User: The target is an MmcQ/YjbR family DNA-binding protein from Enterobacterales, possibly a single domain of it.

Target sequence: MDGKTLQAHAKRVALEMPFTEHCWPFGPEYDVFKVGGKIFMLMATVRGRLHVSLKSDPETSLLNQQIYRGVEPGYHLNKKHWISVYGTDDVTVTDLITDSWNLVVDKLPNKDQKRIRPT

Starting binder sequence: SELERLARKLEQAAREALQEEDEDERDQLSLALYEIVRRIRAGEVPQNLKVSLSGLLELSPSIRRKIIERVRAALGEDAREFQEVFDLLEQ

Co-folded model of the target and the binder:
């Protein structure tokens, strides 16, 4: 996928996730997506490269960077816990976004998890 | 330039924030400091940043206080240049 197609797809996926908030605390050039008050996805352009940044645990982050050419350490983010995706297929992007959302929700207080995830 | 000197100090503070805090506050604090750096490097003077930084009001009061603390720590006396930004964040 090219960068514009990547970001359009990522936005669609994120907004379909339960209780997702779309906001711009860091300026209009940084699209921020939150669940439970916590960031699970950002979209930005850096030096002409369009990307989507997602949470990933350290082991998975390292593995995804090795497997997927378009996955790099998180730009201006903690590199153990964030990746930046510059290109990959739509199925992989969907899975990475879903994983990030789950990682964030898993760390919320239990009552918030139950509110966000129907049983 | 003087603005670039301030930007470099704040950029260093953003990198340090990535190492120091609880995961969630660390990410938001670092991103906020990088936003300030980005605005300065785009040519905005500190006295006029309150408009372009108004999105930071979406952050919790706790994180906004930490932004003020880190800017003061990084810049020392030069943090006076950012008083209008501090006034914004203290709302």
């Amino acid at each position: 996928m090219d960068g514009k197609t990547l970001q359009a797809h990522a936005k669609r996926v994120a907004l379909e996730m339960p209780f997702t908030e779309h906001c711009w605390p860091f300026g209009p050039e940084y699209d921020v997506f939150k669940v439970g008050g916590k960031i699970f996805m950002l979209m930005a352009t850096v030096r002409g490269r369009l990307h989507v940044s997602l949470k990933s645990d350290p082991e998975t982050s390292l593995l995804n960077q090795q497997i997927y050419r378009g996955v790099e350490p998180g730009y201006h983010l903690n590199k153990k816990h964030w990746i930046s995706v510059y290109g990959t297929d739509d199925v992989t992007v969907t899975d990475l976004i879903t994983d990030s959302w789950n990682l964030v929700v898993d760390k919320l207080p239990n009552k918030d998890q139950k509110r966000i995830r129907p049983t | 330039s003087e603005l670039e000197r301030l930007a470099r100090k704040l950029e260093q503070a953003a990198r340090e924030a990535l190492q120091e805090e609880d995961e969630d506050e660390r990410d938001q604090l670092s991103l906020a400091l990088y936003e300030i750096v980005r605005r300065i490097r785009a040519g905005e003077v500190p006295q006029n940043l309150k408009v372009s930084l108004s999105g930071l009001l979406e952050l919790s009061p706790s994180i906004r206080r930490k932004i003020i603390e880190r800017v003061r720590a990084a810049l020392g006396e030069d943090a006076r240049e950012f008083q209008e930004v501090f006034d914004l964040l203290e709302q």

How does this minibinder sit?

Advisor: Its second helix supplies most of the interface. Binder L31, A32 and E35 gather around target F26, joined by L56 and L59, while Y34 and first-helix L18 rest against target H76. Binder D24 and R39 form salt bridges with target K38 and E29. All structures and binding outcomes here are predictions, with no measured affinities behind them.

User: Binder Y34 leans on target H76. Estimate whether Y34F improves, impairs or maintains binding.

Advisor: It likely maintains predicted binding. Phenylalanine makes the same contact, suggesting that the hydroxyl adds little. The starting sequence remains the working design.

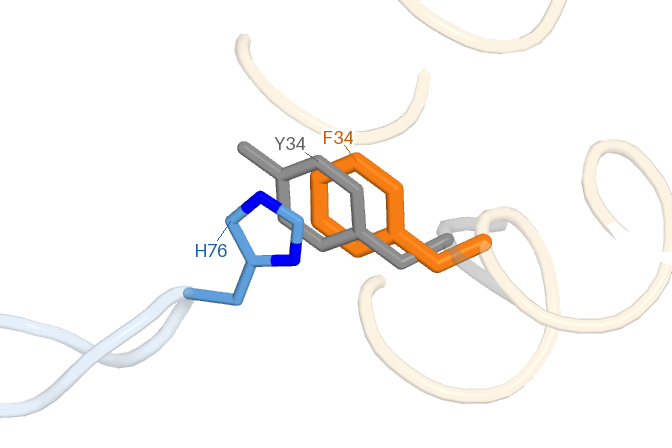
Y34F beside target H76, with the old side chain gray, the new one orange and target residues blue. Dashes in these pictures mark polar contacts in a single prediction; only those that persist from model to model count as bonds in the text.

User: Binder L18 touches target H76 and L77, and its backbone hydrogen-bonds to target N78. Does the L18A variant lose affinity?

Advisor: No, it gains predicted affinity and becomes the working design. Alanine gives up the side-chain contacts but keeps the backbone bond. Leucine may be bulkier than this spot comfortably allows.

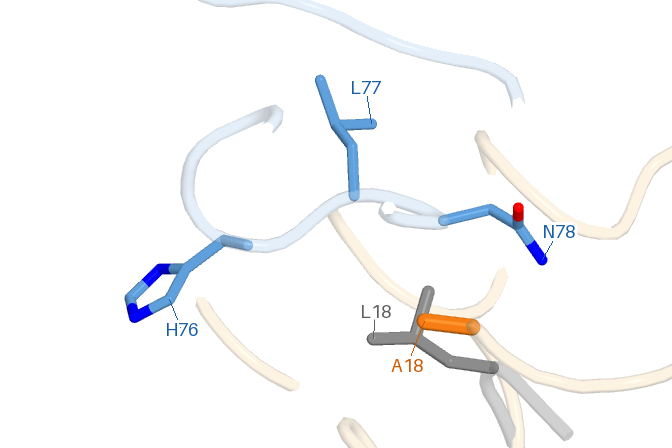
L18A with target H76, L77 and N78.

User: Could Y34N, replacing the ring that lies against target H76, cost the binder some grip?

Advisor: Yes, the modelled grip loosens, so Y34 stays. Asparagine only grazes the histidine and is probably too short to cover it.

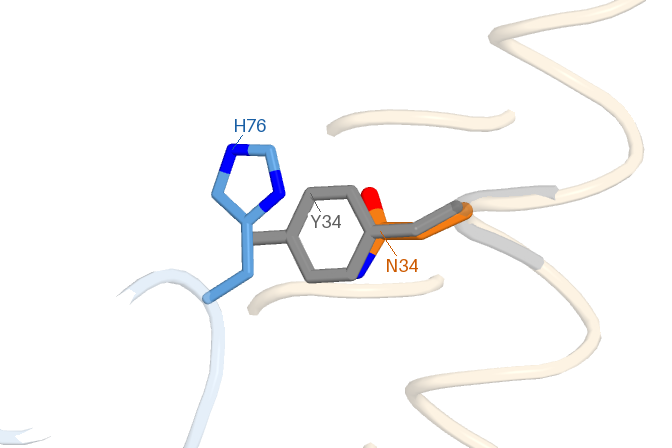
Y34N next to target H76.

User: Binder L31 contacts target F26, L42 and L77; E35 meets target F26; and L59 meets target P25 and F26. What do you expect from L31I, E35F and L59F together?

Advisor: Predicted binding is greatly impaired, and the design is set aside. I31 and F35 keep their partners, but F59 loses target P25. Binder A32 and R38 also lose packing and a backbone hydrogen bond, respectively, with target F26, and Q28 loses its bond to target K34. Crowding around F26 is plausible, though no single replacement can be blamed.

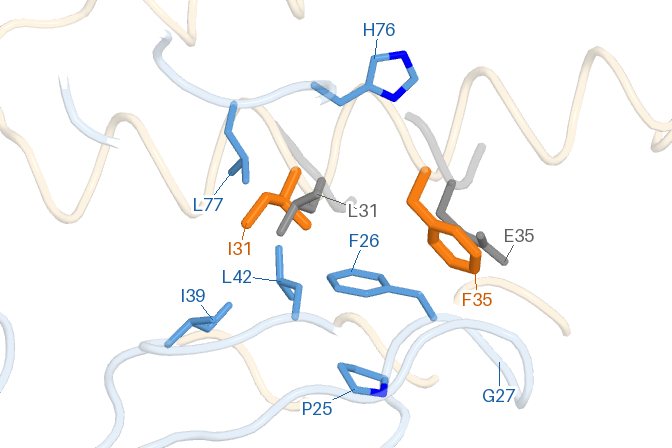
L31I and E35F amid target P25, F26, L42 and L77.

User: Binder Q28 hydrogen-bonds to target K34 and touches target I39. Is affinity lost with Q28N?

Advisor: No, computed affinity rises, and Q28N joins the working design. The shorter amide only brushes target F26 and I39. Binder R26 gains contact with target H81, while E58 loses a hydrogen bond to the backbone of target W24. These contacts do not clearly explain the gain.

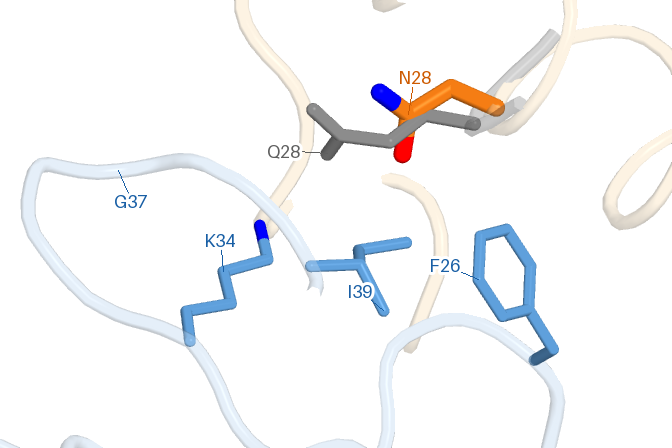
Q28N among target F26, K34 and I39.

User: Binder A32 sits against target F26. Could A32G weaken the hold?

Advisor: Yes, the predicted hold weakens, and alanine is retained. Glycine hardly reaches the ring. Removing the methyl group probably costs both packing and helix stability.

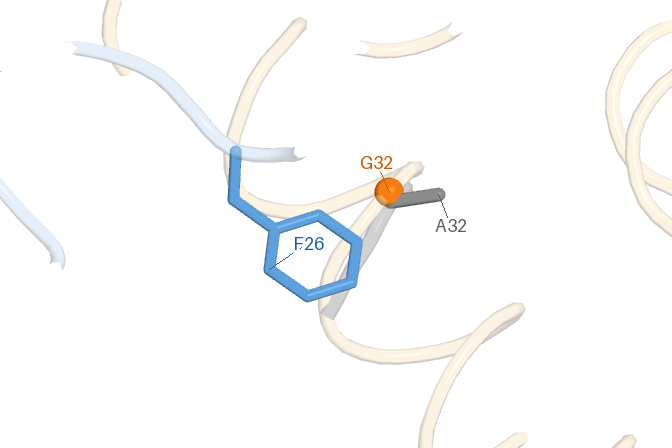
A32G beside target F26.

User: Binder E35 touches target F26, E58 touches target P25, and L49 has no lasting target contact. Estimate the effect of E35F, L49M and E58Q together.

Advisor: They likely improve binding in the model, and all enter the working design. F35 lies against target F26 and G27, Q58 keeps target P25 and bonds to the W24 backbone, and M49 stays out of contact. Binder Q19 also gains a hydrogen bond to target N78. Uncharged side chains may suit this largely nonpolar loop better than glutamates, but the credit cannot be divided.

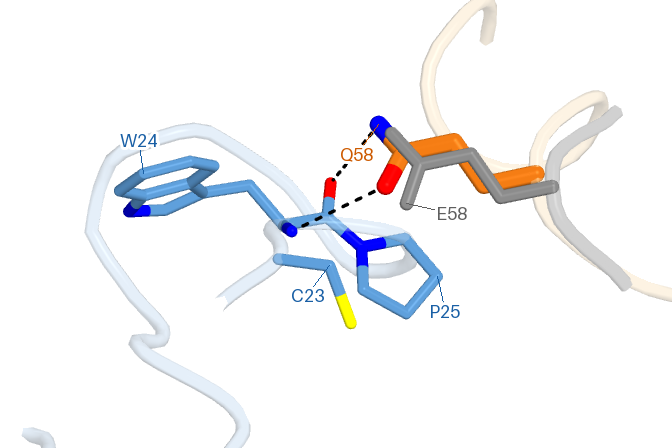
E58Q with target C23, W24 and P25.

User: Binder Q19 bonds to target N78. R26 touches target N78 and H81, near the like charge of target K55, and L31 nestles among target F26, L42 and L77. Does combining Q19S, R26Y and L31M lose affinity?

Advisor: Yes, predicted affinity drops sharply, and none is kept. S19 and Y26 make no stable target contact, M31 additionally reaches target I39, and the binder shifts. Binder D24 gains a salt bridge to target K55, but E23 loses its bridges to target K55 and K107, and A18 loses its backbone bond. Losing these polar anchors probably outweighs any relief of charge repulsion.

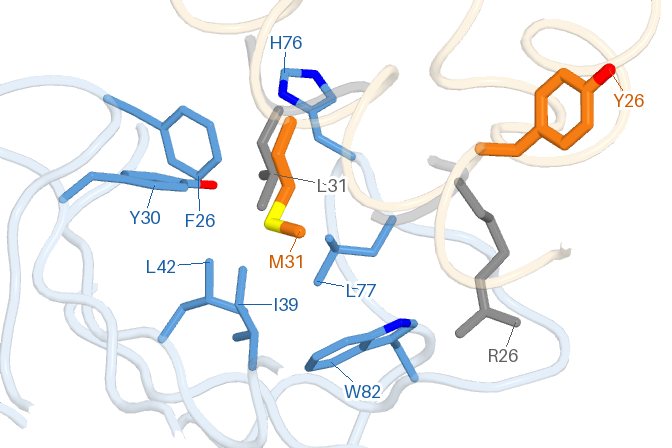
L31M and R26Y with target F26, I39, L42, L77 and W82.

User: Could L31N, replacing the leucine between target F26, L42 and L77, loosen the grip?

Advisor: No, the modelled grip stays about as before, and the working design keeps leucine. Asparagine retains only target F26, and binder S30 loses its bond to the target H76 backbone. Binder F35 gains target P25, which may compensate, but this tolerance is hard to explain from the contacts.

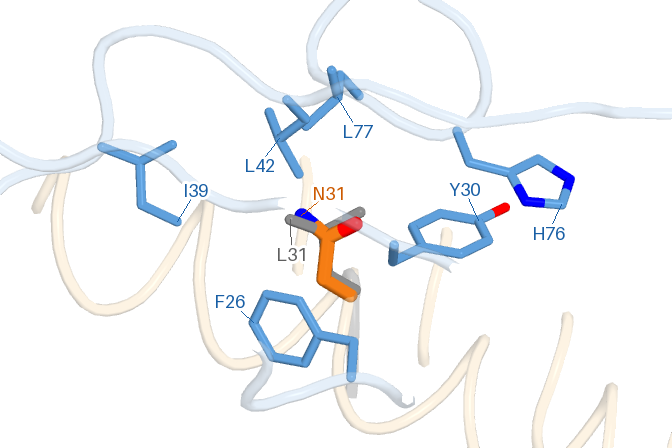
L31N surrounded by target F26, L42 and L77.

User: Binder E23 forms salt bridges with target K55 and K107, D24 pairs with target K38, and L59 contacts target P25 and F26. How would E23D, D24Y and L59N together affect binding?

Advisor: They are predicted to impair it severely and are dropped. D23 loses steady contact, Y24 rests on target K38 without a charge to pair, and N59 merely skims the target. Binder L56 also loses target F26, although N28 gains it. Broken salt bridges and weaker packing may both contribute.

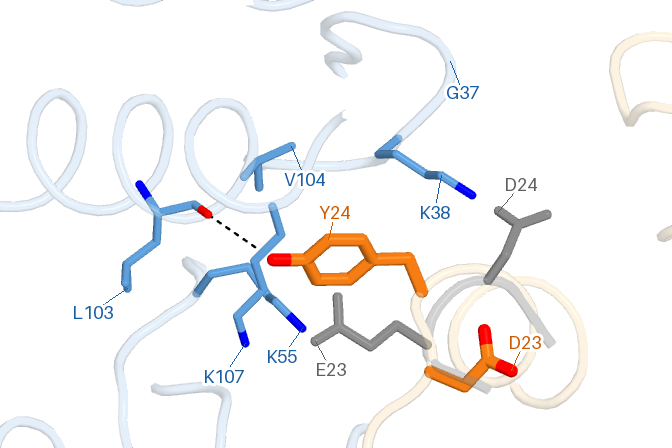
D24Y and E23D with target K38, K55 and K107.

User: Binder A18 bonds to target N78 through its backbone. Does A18G give up affinity?

Advisor: Yes, computed affinity falls, so alanine stays. The backbone bond survives, but binder Q19 and S30 lose their bonds to target N78 and H76. Alanine may be the useful middle ground, smaller than leucine yet better than glycine at steadying a helix.

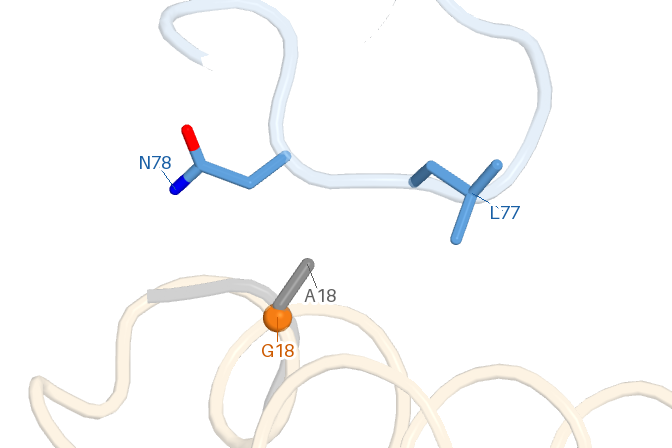
A18G near target L77 and N78.

User: Binder L56 contacts target F26 and shares a backbone hydrogen bond with target P25. Could L56N cost some grip?

Advisor: Yes, the predicted grip slackens, and L56 remains. Asparagine keeps the backbone bond but loses F26, and the bond from binder Q19 to target N78 disappears. A small polar amide is probably a poor partner for that ring.

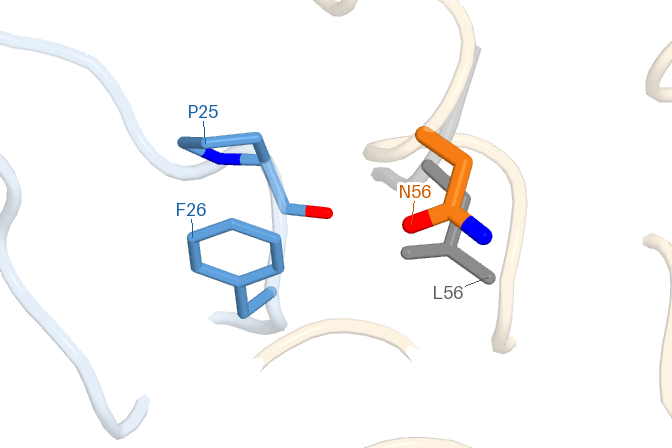
L56N beside target P25 and F26.

User: Binder L59 rests against target P25 and F26. Estimate the effect of L59F alone.

Advisor: It likely impairs computed binding and is not adopted. F59 touches both residues, but binder A32 loses target F26, and binder Q19 and Q58 lose their hydrogen bonds. The larger ring may push its neighbors out of place.

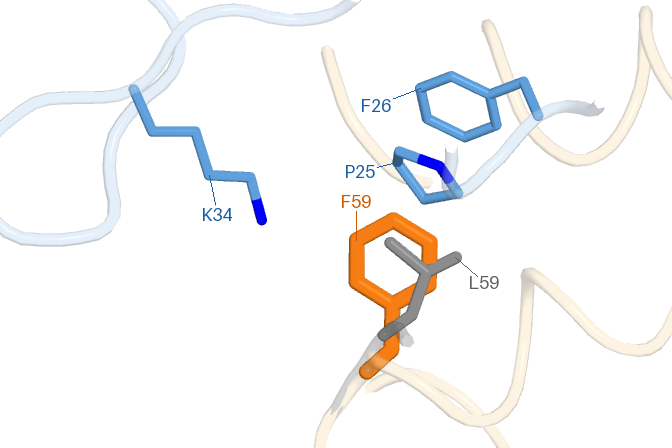
L59F with target P25, F26 and K34.

User: Binder Y34 meets target H76, F35 meets target F26 and G27, and L59 meets target P25 and F26. Do Y34H, F35A and L59A together reduce affinity?

Advisor: Yes, predicted affinity declines, leaving the working design unchanged. H34 keeps its contact and adds a hydrogen bond to target H76, but A35 retains only target F26 and A59 loses contact. Binder R38 also loses its salt bridge to target E29, and Q19 and Q58 lose their bonds. Thinner packing around the F26 loop is a plausible cause, though no replacement is isolated.

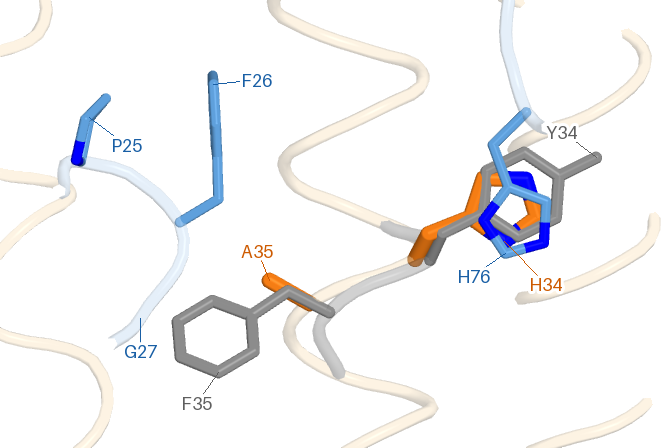
F35A and Y34H with target F26, G27 and H76.

User: Could Y34G, removing the side chain that covers target H76, loosen the hold?

Advisor: Yes, the modelled hold loosens, and tyrosine stays. Glycine has no steady target contact, and binder Q19 loses its bond, although F35 gains target P25. Uncovering the histidine and making the helix more flexible probably both hurt.

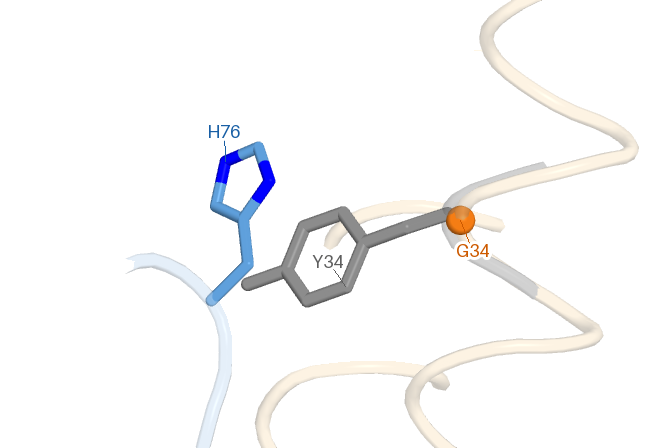
Y34G opposite target H76.

User: Binder L31 fits among target F26, L42 and L77. Does L31F improve, impair or maintain binding?

Advisor: It is predicted to impair binding, so leucine remains. Phenylalanine keeps those partners and adds target Y30 and H76, but binder L56 loses target F26 and Q19 loses its bond. Since the smaller asparagine is tolerated, excess bulk is a likely problem.

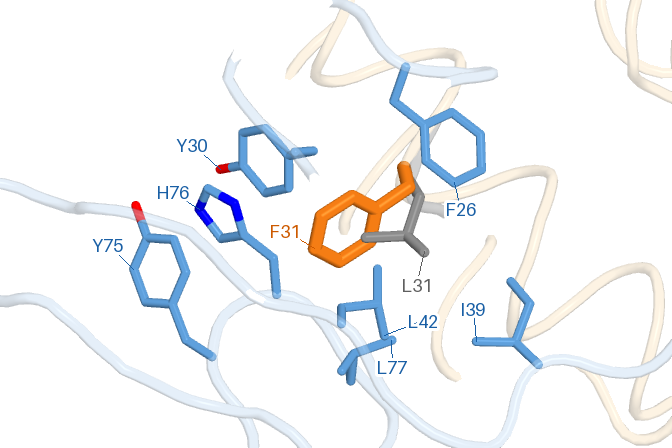
L31F among target F26, Y30, L42, H76 and L77.

User: Does Y34R, exchanging the ring against target H76 for a long charged side chain, lose affinity?

Advisor: No, predicted affinity is roughly preserved, and the working design stands. Arginine lies along target H76 and hydrogen-bonds to it, while binder F35 gains target P25. Enough reach to cover the histidine seems to matter more than aromatic character.

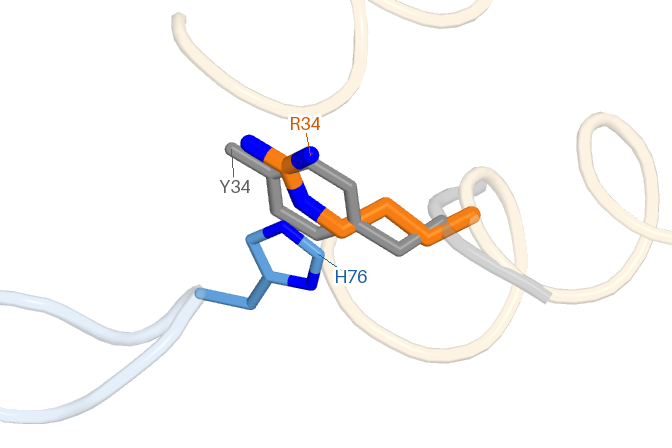
Y34R alongside target H76.

User: Which design is best overall?

Advisor: The one carrying L18A, Q28N, E35F, L49M and E58Q, whose predicted binding is far better than the start's, with a confidently modelled interface.

Final sequence: SELERLARKLEQAAREAAQEEDEDERDNLSLALYFIVRRIRAGEVPQNMKVSLSGLLQLSPSIRRKIIERVRAALGEDAREFQEVFDLLEQ

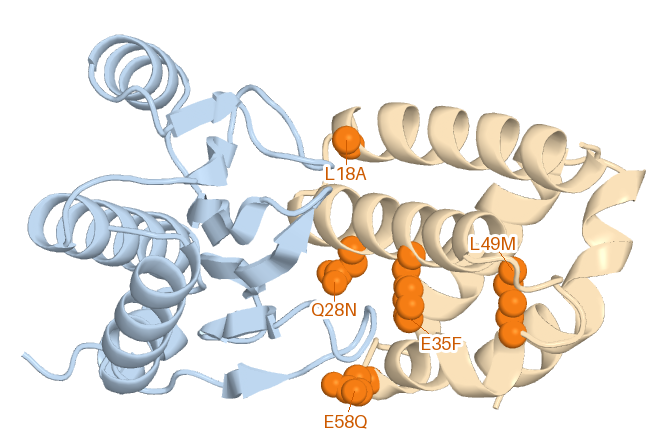
The final complex, with the target pale blue, the binder pale orange and side chains differing from the start as orange spheres.

User: What does this target want from a binder?

Advisor: The predictions favor close, uncrowded packing around target P25 and F26, supplied by binder A32, L56 and L59. They disfavor glycine at 32, asparagine at 56 and phenylalanine at 59. Binder F35 and Q58 appear to suit the same loop, though their support comes from a combined change. Binder position 31 accepts leucine or asparagine, but fares worse with phenylalanine.

Against target H76, binder position 34 does best with tyrosine, phenylalanine or arginine, and worse with asparagine or glycine. Alanine is favored over leucine and glycine at binder position 18, and asparagine over glutamine at 28.

The favored design also pairs binder E23 and D24 with target lysines, R38 and R39 with target E29, Q19 with target N78, and D27 with target W82, although none of these is tested alone. Overall, the predictions favor keeping that polar network and avoiding bulk that adds contacts at its neighbors' expense.